Nanobody design against a bacterial HicB family protein

Target sequence: MQTFTASITQEDKWFIAQCLEVDVSSQGKSEDEAINNLREALELYFEPPRPTMMPKIRKFEVNIGSNEATSLSAD

Starting nanobody, numbered sequentially along the chain: DVQLVESGGGLVQPGGSLRLSCAASESISNLNLVAWYRQGPGEQRELVAVIFFGGSLKYADSVKGRFTISRDNAKNMVYLLMSNLRPEDTAVYYCNRGKKPPWGQGTQVTVSS

Computed backbone of the complex, before any changes:
């Protein structure tokens, strides 16, 4: 058993679950359905051969600026 | 219940190429994944390649660099392009939604001189 993290977004009547640790996603008609479908996809993704290292999730801060301004400098 | 039908198998020489097709009875854009499996004589069915909902791919080590899975949502098809074929690629090939019955009849690929 290993814990994974998903972001959930809704597009119209579909819920999209994107795994954060590896680039696998799924969809469903509810959040729970999308997660269940993602679970199945991840189980197949990790059938051998597997990556030799497990992905690591890290949080970090980015200064986006305010809604008042597109104060982000040009690249 | 989605039906997946395999086609495109045949006899090919070593080093040759072949493209298998997987036709779906419903829109493949609604499927969370499509996978190709194969089963050689006296062997267990093994995973060959997967295309996931978001487009990510997975391949068995034995076919990596030689086989390419792809999909065409407009034609409702998933393909397996097999290149540089070897005798050990001889098997019945199946497409499936991830080890979920029912399995199709498969399509025979035979690599022999």
């Amino acid at each position: 058993m290993q814990t994974f993290t998903a972001s959930i977004t809704q597009e119209d009547k579909w819920f999209i679950a994107q795994c954060l640790e590896v680039d696998v996603s799924s969809q469903g008609k509810s959040e729970d359905e999308a997660i269940n479908n993602l679970r199945e996809a991840l189980e197949l993704y990790f059938e051998p051969p597997r990556p030799t290292m497990m992905p690591k999730i890290r949080k970090f801060e980015v200064n986006i600026g305010s809604n008042e301004a597109t104060s982000l400098s040009a690249d | 219940d989605v039906q997946l039908v395999e086609s495109g198998g045949g006899l090919v020489q070593p080093g040759g190429s072949l493209r298998l097709s997987c036709a779906a009875s419903e829109s493949i854009s609604n499927l969370n994944l499509v996978a190709w499996y194969r089963q050689g004589p006296g062997e267990q069915r093994e995973l060959v390649a997967v295309i996931f909902f978001g487009g990510s791919l997975k391949y068995a080590d034995s076919v990596k660099g030689r086989f390419t899975i792809s999909r065409d949502n407009a034609k409702n098809m998933v393909y397996l392009l097999m290149s540089n074929l070897r005798p050990e690629d001889t098997a019945v090939y199946y497409c499936n939604r991830g080890k979920k019955p029912p399995w199709g009849q498969g399509t025979q690929v035979t690599v022999s001189s």

All structures and changes in binding described here are computed predictions, not measurements.

1. The first design combines V50H and K58W in the binder's CDR2. In the parent, here the starting nanobody, Val50 rests against target Leu44, while Lys58 lies along target Tyr45 and hydrogen bonds to the backbone of Leu44, Tyr45 and Glu47. The predicted effect on binding is strongly unfavorable, and the parent is kept. No reliable complex emerges. A polar ring may suit the leucine poorly, and tryptophan cannot reproduce lysine's hydrogen bonding, but the two effects cannot be separated.

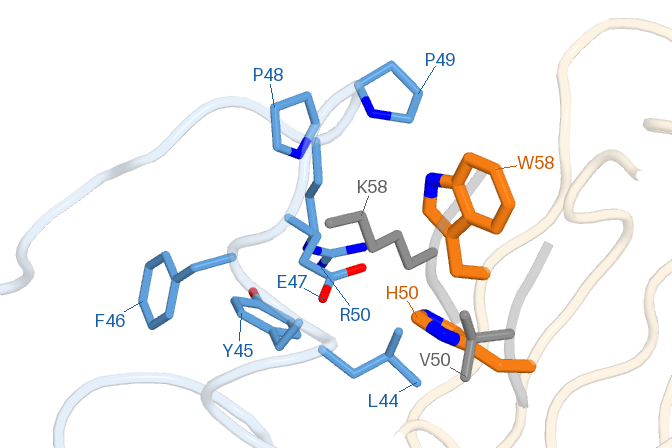
K58W and V50H beside target Leu44 through Arg50, with old side chains in gray, new ones in orange and target residues in blue. Only one of the repeated predictions is pictured each time, with dashes for its possible hydrogen bonds; some don't hold up in repeat predictions, and the text doesn't count them.

2. F52I replaces a CDR2 phenylalanine that contacts target Val24, Ala41 and Tyr45. The change is expected to weaken binding and is dropped. The variant has no dependable binding pose. Isoleucine is also hydrophobic, so the loss suggests that this patch needs the shape and reach of a flat ring.

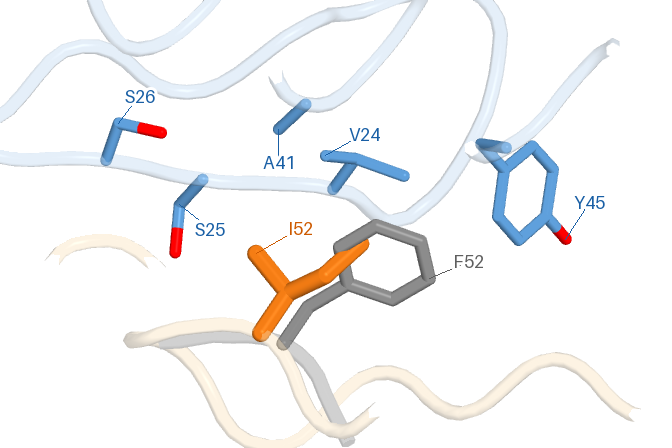
F52I with target Val24, Ser25, Ser26, Ala41 and Tyr45.

3. This design pairs N30D with F52T. Binder Asn30, in CDR1, only grazes target Trp14 and Gln27, whereas Phe52 sits on the patch just described. The variant may well bind far less tightly than the parent, according to the prediction, and is discarded. Again its position on the target is unresolved. Small, polar threonine is a plausible cause, given design 2, although the new aspartate may contribute.

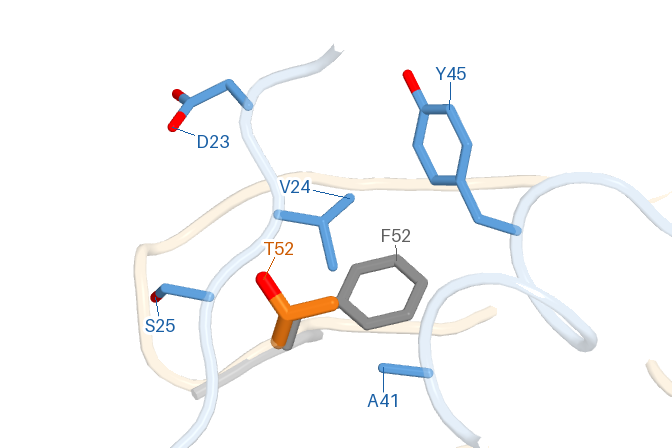
F52T with target Asp23, Val24, Ser25, Ala41 and Tyr45.

4. G54N adds a side chain in CDR2, where glycine makes only marginal contact with target Ser25. The predicted effect is favorable, and this design becomes the parent. Asn54 hydrogen bonds to both the side chain and the backbone of target Asp23, and lies against Val24 and Ser25. Its amide probably helps by reaching polar partners that glycine leaves unused.

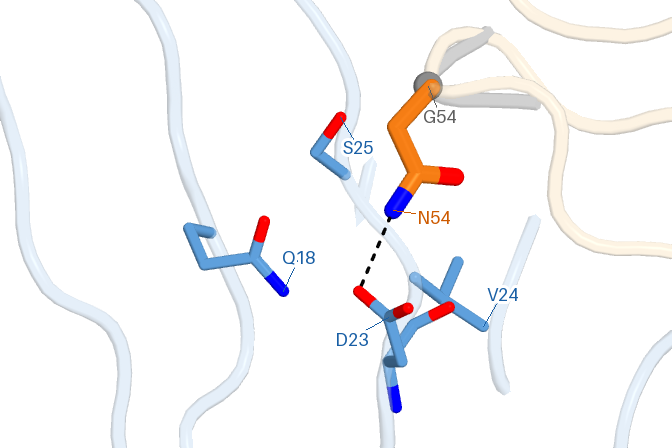
G54N with target Gln18, Asp23, Val24 and Ser25.

5. L33H and K99R are made together. Leu33, in CDR1, touches Ala41 and Leu44 on a target helix, and Lys99, in CDR3, forms a salt bridge with target Glu47. The pair is expected to improve binding, and both changes are carried forward. His33 keeps the leucine's contacts and extends to target Glu40, while Arg99 keeps the salt bridge and also lies against Glu47. Elsewhere in the binder, Ala35 meets target Leu44, Tyr37 hydrogen bonds to Glu47, and Leu47 shifts from Leu44 to Glu47. Fuller coverage of this partly acidic helix may explain the gain, but neither change can be credited separately.

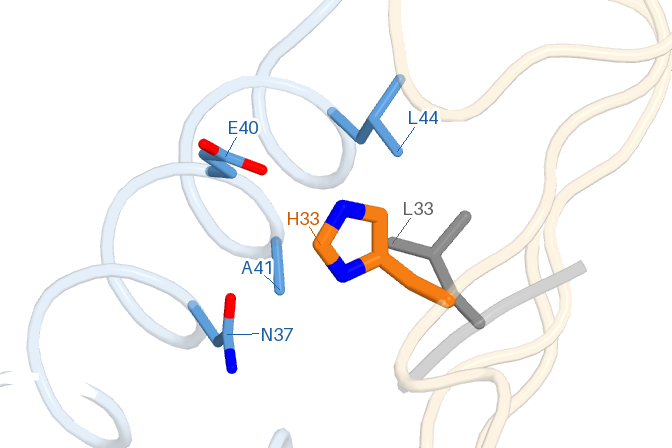
L33H with target Asn37, Glu40, Ala41 and Leu44.

6. The next design combines F53Y and K58W. Phe53, in CDR2, covers the target's strand residues Ile16, Ser25, Ser26 and Gln27. Binder Lys58 now hydrogen bonds to the backbone of target Pro49 as well as its earlier partners. The variant is predicted to bind less tightly than the parent and is not kept. Tyr53 preserves the ring contacts and adds a hydrogen bond to Gln27. Trp58 touches target Pro49 and Arg50 but makes none of the backbone bonds, and binder Phe52 and Asn54 lose some packing. These losses may outweigh the added bond.

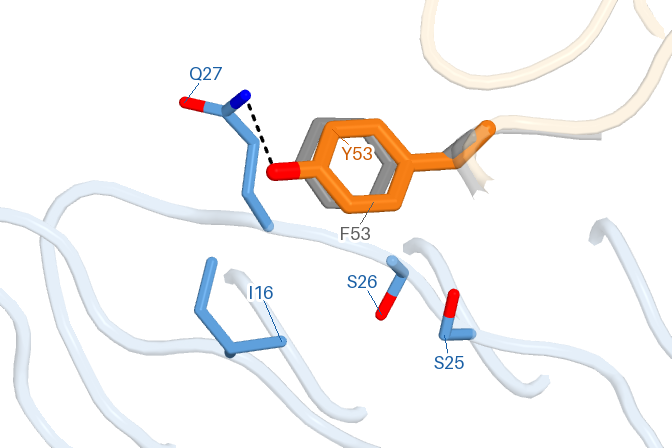
F53Y with target Ile16, Ser25, Ser26 and Gln27.

7. N32D and G98E introduce two acidic side chains. Asn32, in CDR1, contacts target Ser26 and Asn37 and hydrogen bonds to the backbone of Gln27. Gly98, in CDR3, just brushes target Leu44. The predicted effect is unfavorable, so the parent stands. Asp32 is left with a hydrogen bond to Ser26. Glu98 lands near target Glu40 and Glu43, and binder Lys100 loses its salt bridge to Glu40. Charge repulsion is a likely factor, though the reduced contact at position 32 may also matter.

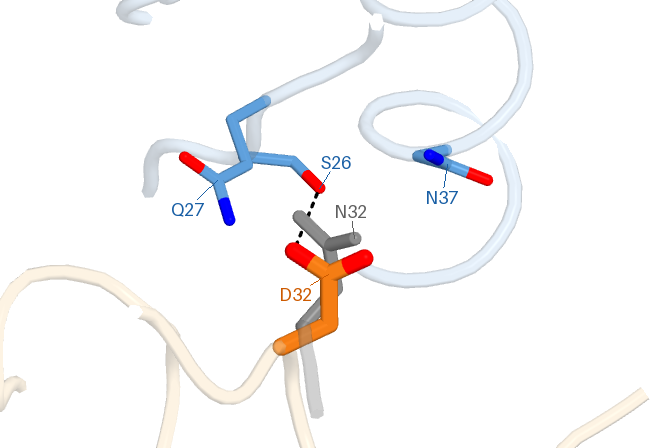
N32D with target Ser26, Gln27 and Asn37.

8. N32L and S56L replace the same asparagine and a CDR2 serine that hydrogen bonds to the backbone of target Asp23. Together they are expected to leave binding about as it is, and neither is retained. Leu32 fits against target Gln27 and Asn37, and Leu56 against target Tyr45, while binder Lys58 loses its packing with that tyrosine. Both sites trade hydrogen bonds for nonpolar contact. Each change could be neutral, or one could offset the other.

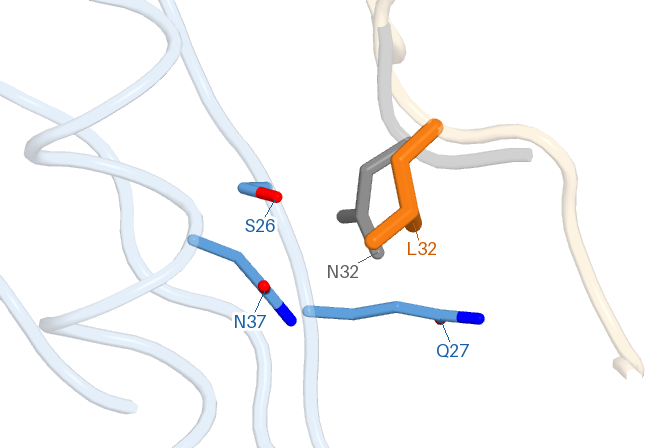
N32L with target Ser26, Gln27 and Asn37.

9. This design joins N30S with F52I. Binder Asn30 is at the fringe of target Gln27, and Phe52 in this parent contacts target Val24, Ala41, Leu44 and Tyr45. In the prediction, the variant may well bind less tightly than the parent, and it is set aside. Ser30 remains peripheral. Ile52 reaches Val24 and Tyr45 but not Ala41 or Leu44, which supports the inference from design 2 that isoleucine fills this site poorly.

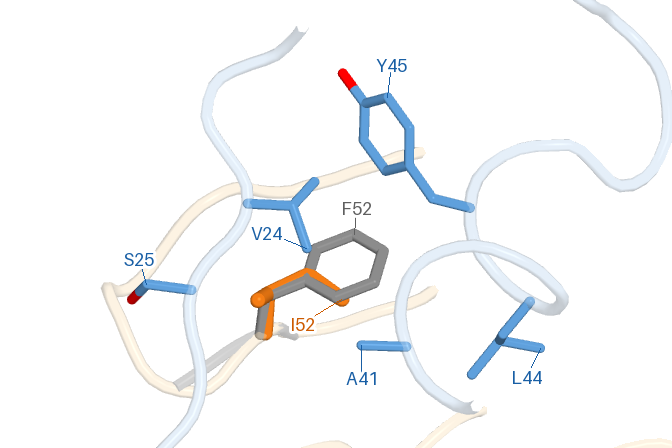
F52I with target Val24, Ser25, Ala41, Leu44 and Tyr45.

10. S29R and Y59D alter the edges of the interface. Ser29, in CDR1, has no persistent partner in this parent, and Tyr59, in CDR2, skims target Pro49. The prediction shows essentially no effect, and the parent remains. Arg29 hydrogen bonds to target Gln27, and Asp59 stays marginal. Binder Lys100 loses its salt bridge and Phe52 its contact with target Leu44, which may cancel any gain.

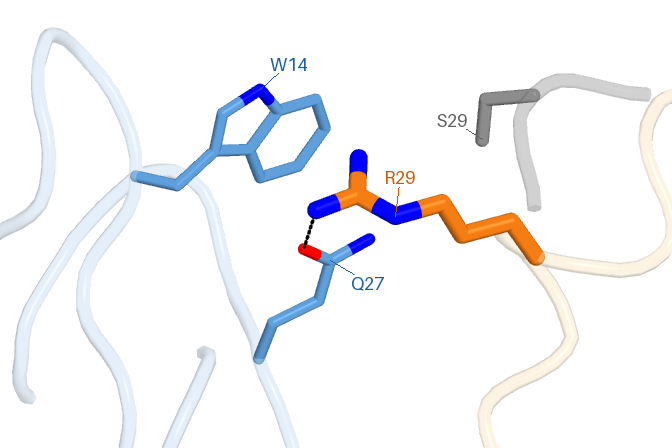
S29R with target Trp14 and Gln27, the old binder superimposed on the new pose.

11. K58W is now made by itself, replacing the binder lysine that bonds to the target backbone between Leu44 and Pro49. It is expected to weaken binding and is not adopted. Trp58 lies against target Tyr45 and Arg50, but the backbone bonds disappear, as does the salt bridge from binder Lys100. In this parent, the ring's packing apparently does not repay those losses.

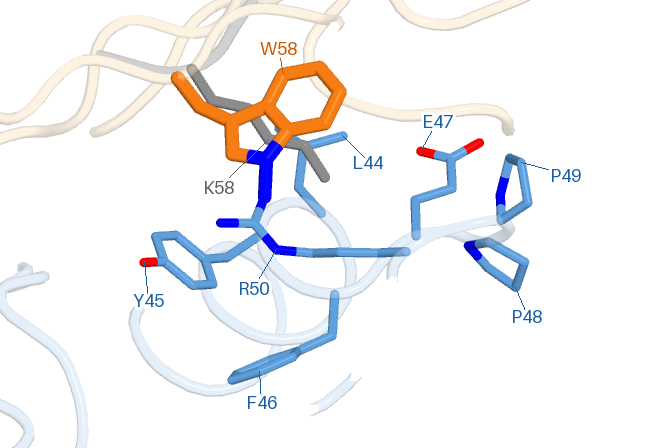
K58W with target Leu44 through Arg50.

12. F52K and K58R put a charge on the target's Val24, Ala41, Leu44 and Tyr45 patch and enlarge the binder residue that bonds to the nearby backbone. The variant is predicted to bind far less tightly than the parent and is discarded. No credible pose is found. Burying lysine among nonpolar groups is the likelier cause, but the arginine is not tested separately.

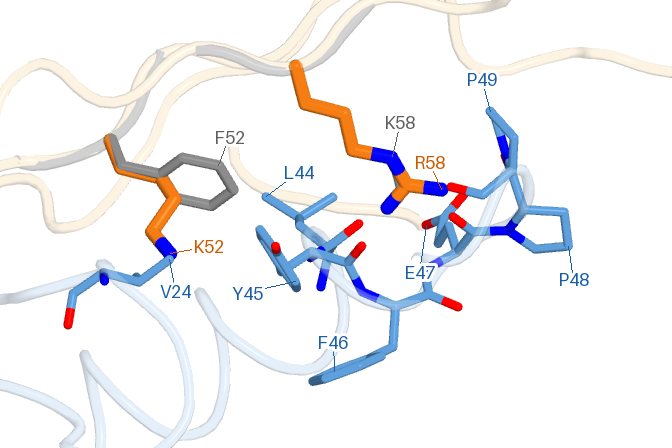
K58R and F52K with target Val24 and Leu44 through Pro49, the variant superimposed on the earlier design's pose.

13. This design combines N32L and K58W. Binder Asn32 contacts target Ser26, Gln27 and Asn37, and Lys58 holds the target backbone around Tyr45. The predicted effect is favorable, and the design becomes the parent. Leu32 nestles against Gln27 and Asn37, while Trp58 and binder Leu47 meet target Pro48. Binder His33 gains a hydrogen bond to target Glu40 and Lys100 gains packing there, although Phe52 and Asn54 lose contact with target Val24. Only N32L distinguishes this design from design 11, so leucine helps when Trp58 is present. Since design 8 shows no net gain, the two changes may depend on each other, perhaps through a small shift in pose.

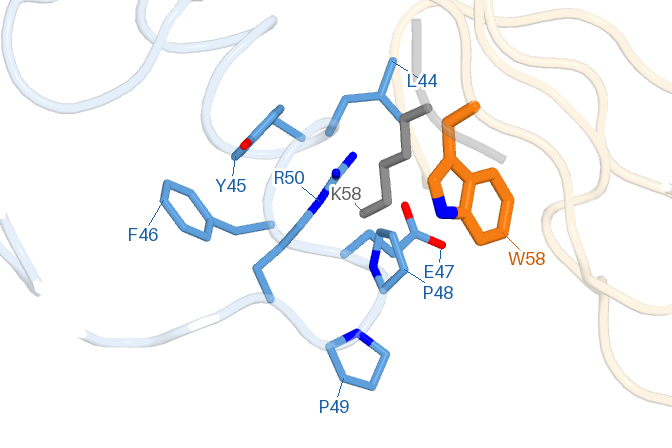
K58W with the target segment from Leu44 to Arg50.

14. F53P replaces the CDR2 ring that lies across target Ser25, Ser26 and Gln27. It is expected to weaken binding greatly and is dropped. The complex can no longer be placed reliably. Proline probably covers too little of the strand, and its constrained backbone may distort the loop that carries binder Phe52 and Asn54.

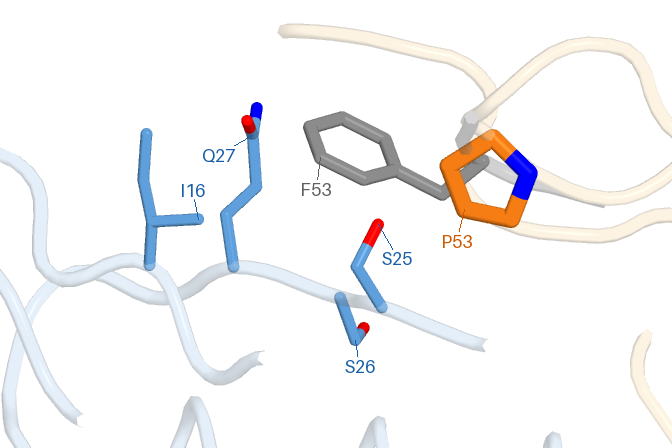
F53P with target Ile16, Ser25, Ser26 and Gln27.

15. F52W and R99W are made together. Binder Phe52 now rests on target Tyr45, and Arg99 forms the salt bridge with target Glu47. As modelled, the variant may well bind less tightly than the parent, which is kept. Trp52 contacts target Ala41, Leu44 and Tyr45 and hydrogen bonds to the Ala41 backbone. Trp99 still touches Glu47 and bonds to it through the backbone, but the salt bridge is gone, as is that between binder Lys100 and target Glu40. Lost charge pairing may outweigh the broader packing, though the larger ring at position 52 could also carry a cost.

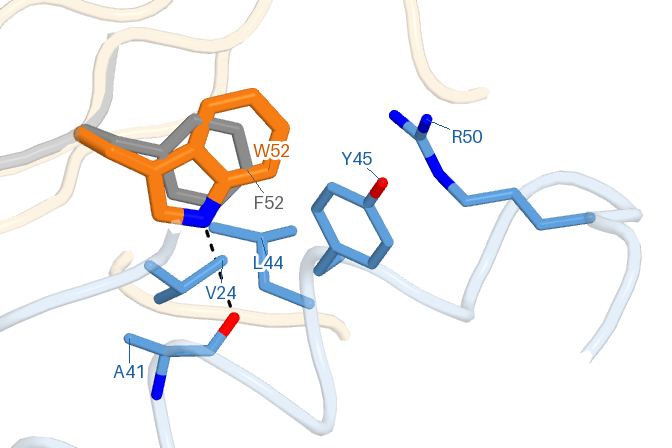
F52W with target Val24, Ala41, Leu44, Tyr45 and Arg50.

16. L32T shortens the CDR1 side chain that contacts target Gln27 and Asn37. The predicted effect is strongly unfavorable, and the leucine stays. Thr32 only grazes target Ser26 and Gln27, and binder Lys100 loses its hold on target Glu40. Threonine seems too short to span the gap between the target's strand and helix, as both asparagine and leucine do.

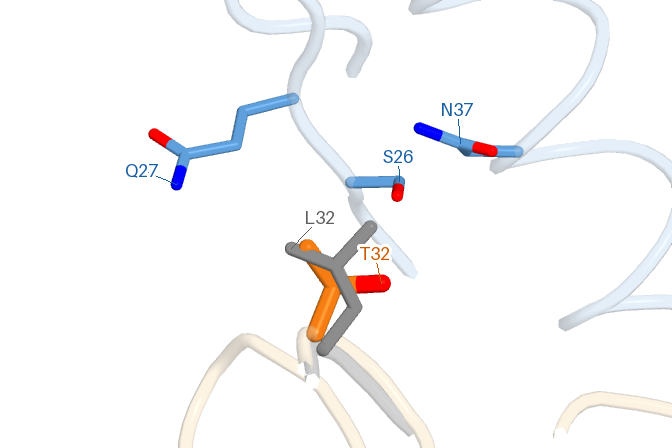
L32T with target Ser26, Gln27 and Asn37.

The best design overall is design 13, which carries N32L, L33H, G54N, K58W and K99R. Its interface is modelled with confidence, and it is predicted to bind far better than the starting nanobody.

Final sequence: DVQLVESGGGLVQPGGSLRLSCAASESISNLLHVAWYRQGPGEQRELVAVIFFNGSLWYADSVKGRFTISRDNAKNMVYLLMSNLRPEDTAVYYCNRGRKPPWGQGTQVTVSS

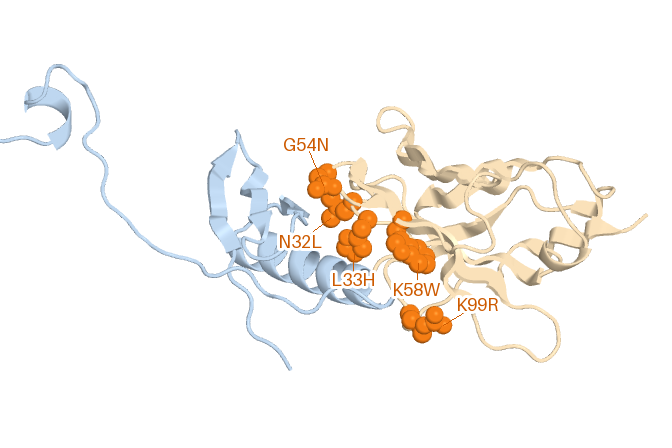
The final complex, with the target in pale blue, the binder in pale orange and side chains that differ from the start as orange spheres.

Against this target, the predictions favor a nonpolar center bordered by hydrogen bonds and positive charge. In the center, binder Phe52 meets target Tyr45, Phe53 covers the strand from Ser25 to Gln27, and Ala35 and Val50 contact Leu44. No design that replaces either phenylalanine improves on its parent. Binder position 32 favors a side chain that reaches both target Gln27 and Asn37, and position 54 favors an amide for target Asp23. Position 58 is conditional: lysine is preferred alongside Asn32, while tryptophan against target Pro48 works alongside Leu32.

The target's acidic helix favors donors and cations, with binder His33, Arg97 and Lys100 at Glu40, and Tyr37 and Arg99 at Glu47. The predictions argue against acidic residues near these glutamates, giving up their salt bridges, smaller or charged residues at position 52, proline at 53 and threonine at 32. They also caution that an added hydrogen bond means little until the contacts lost elsewhere are weighed against it.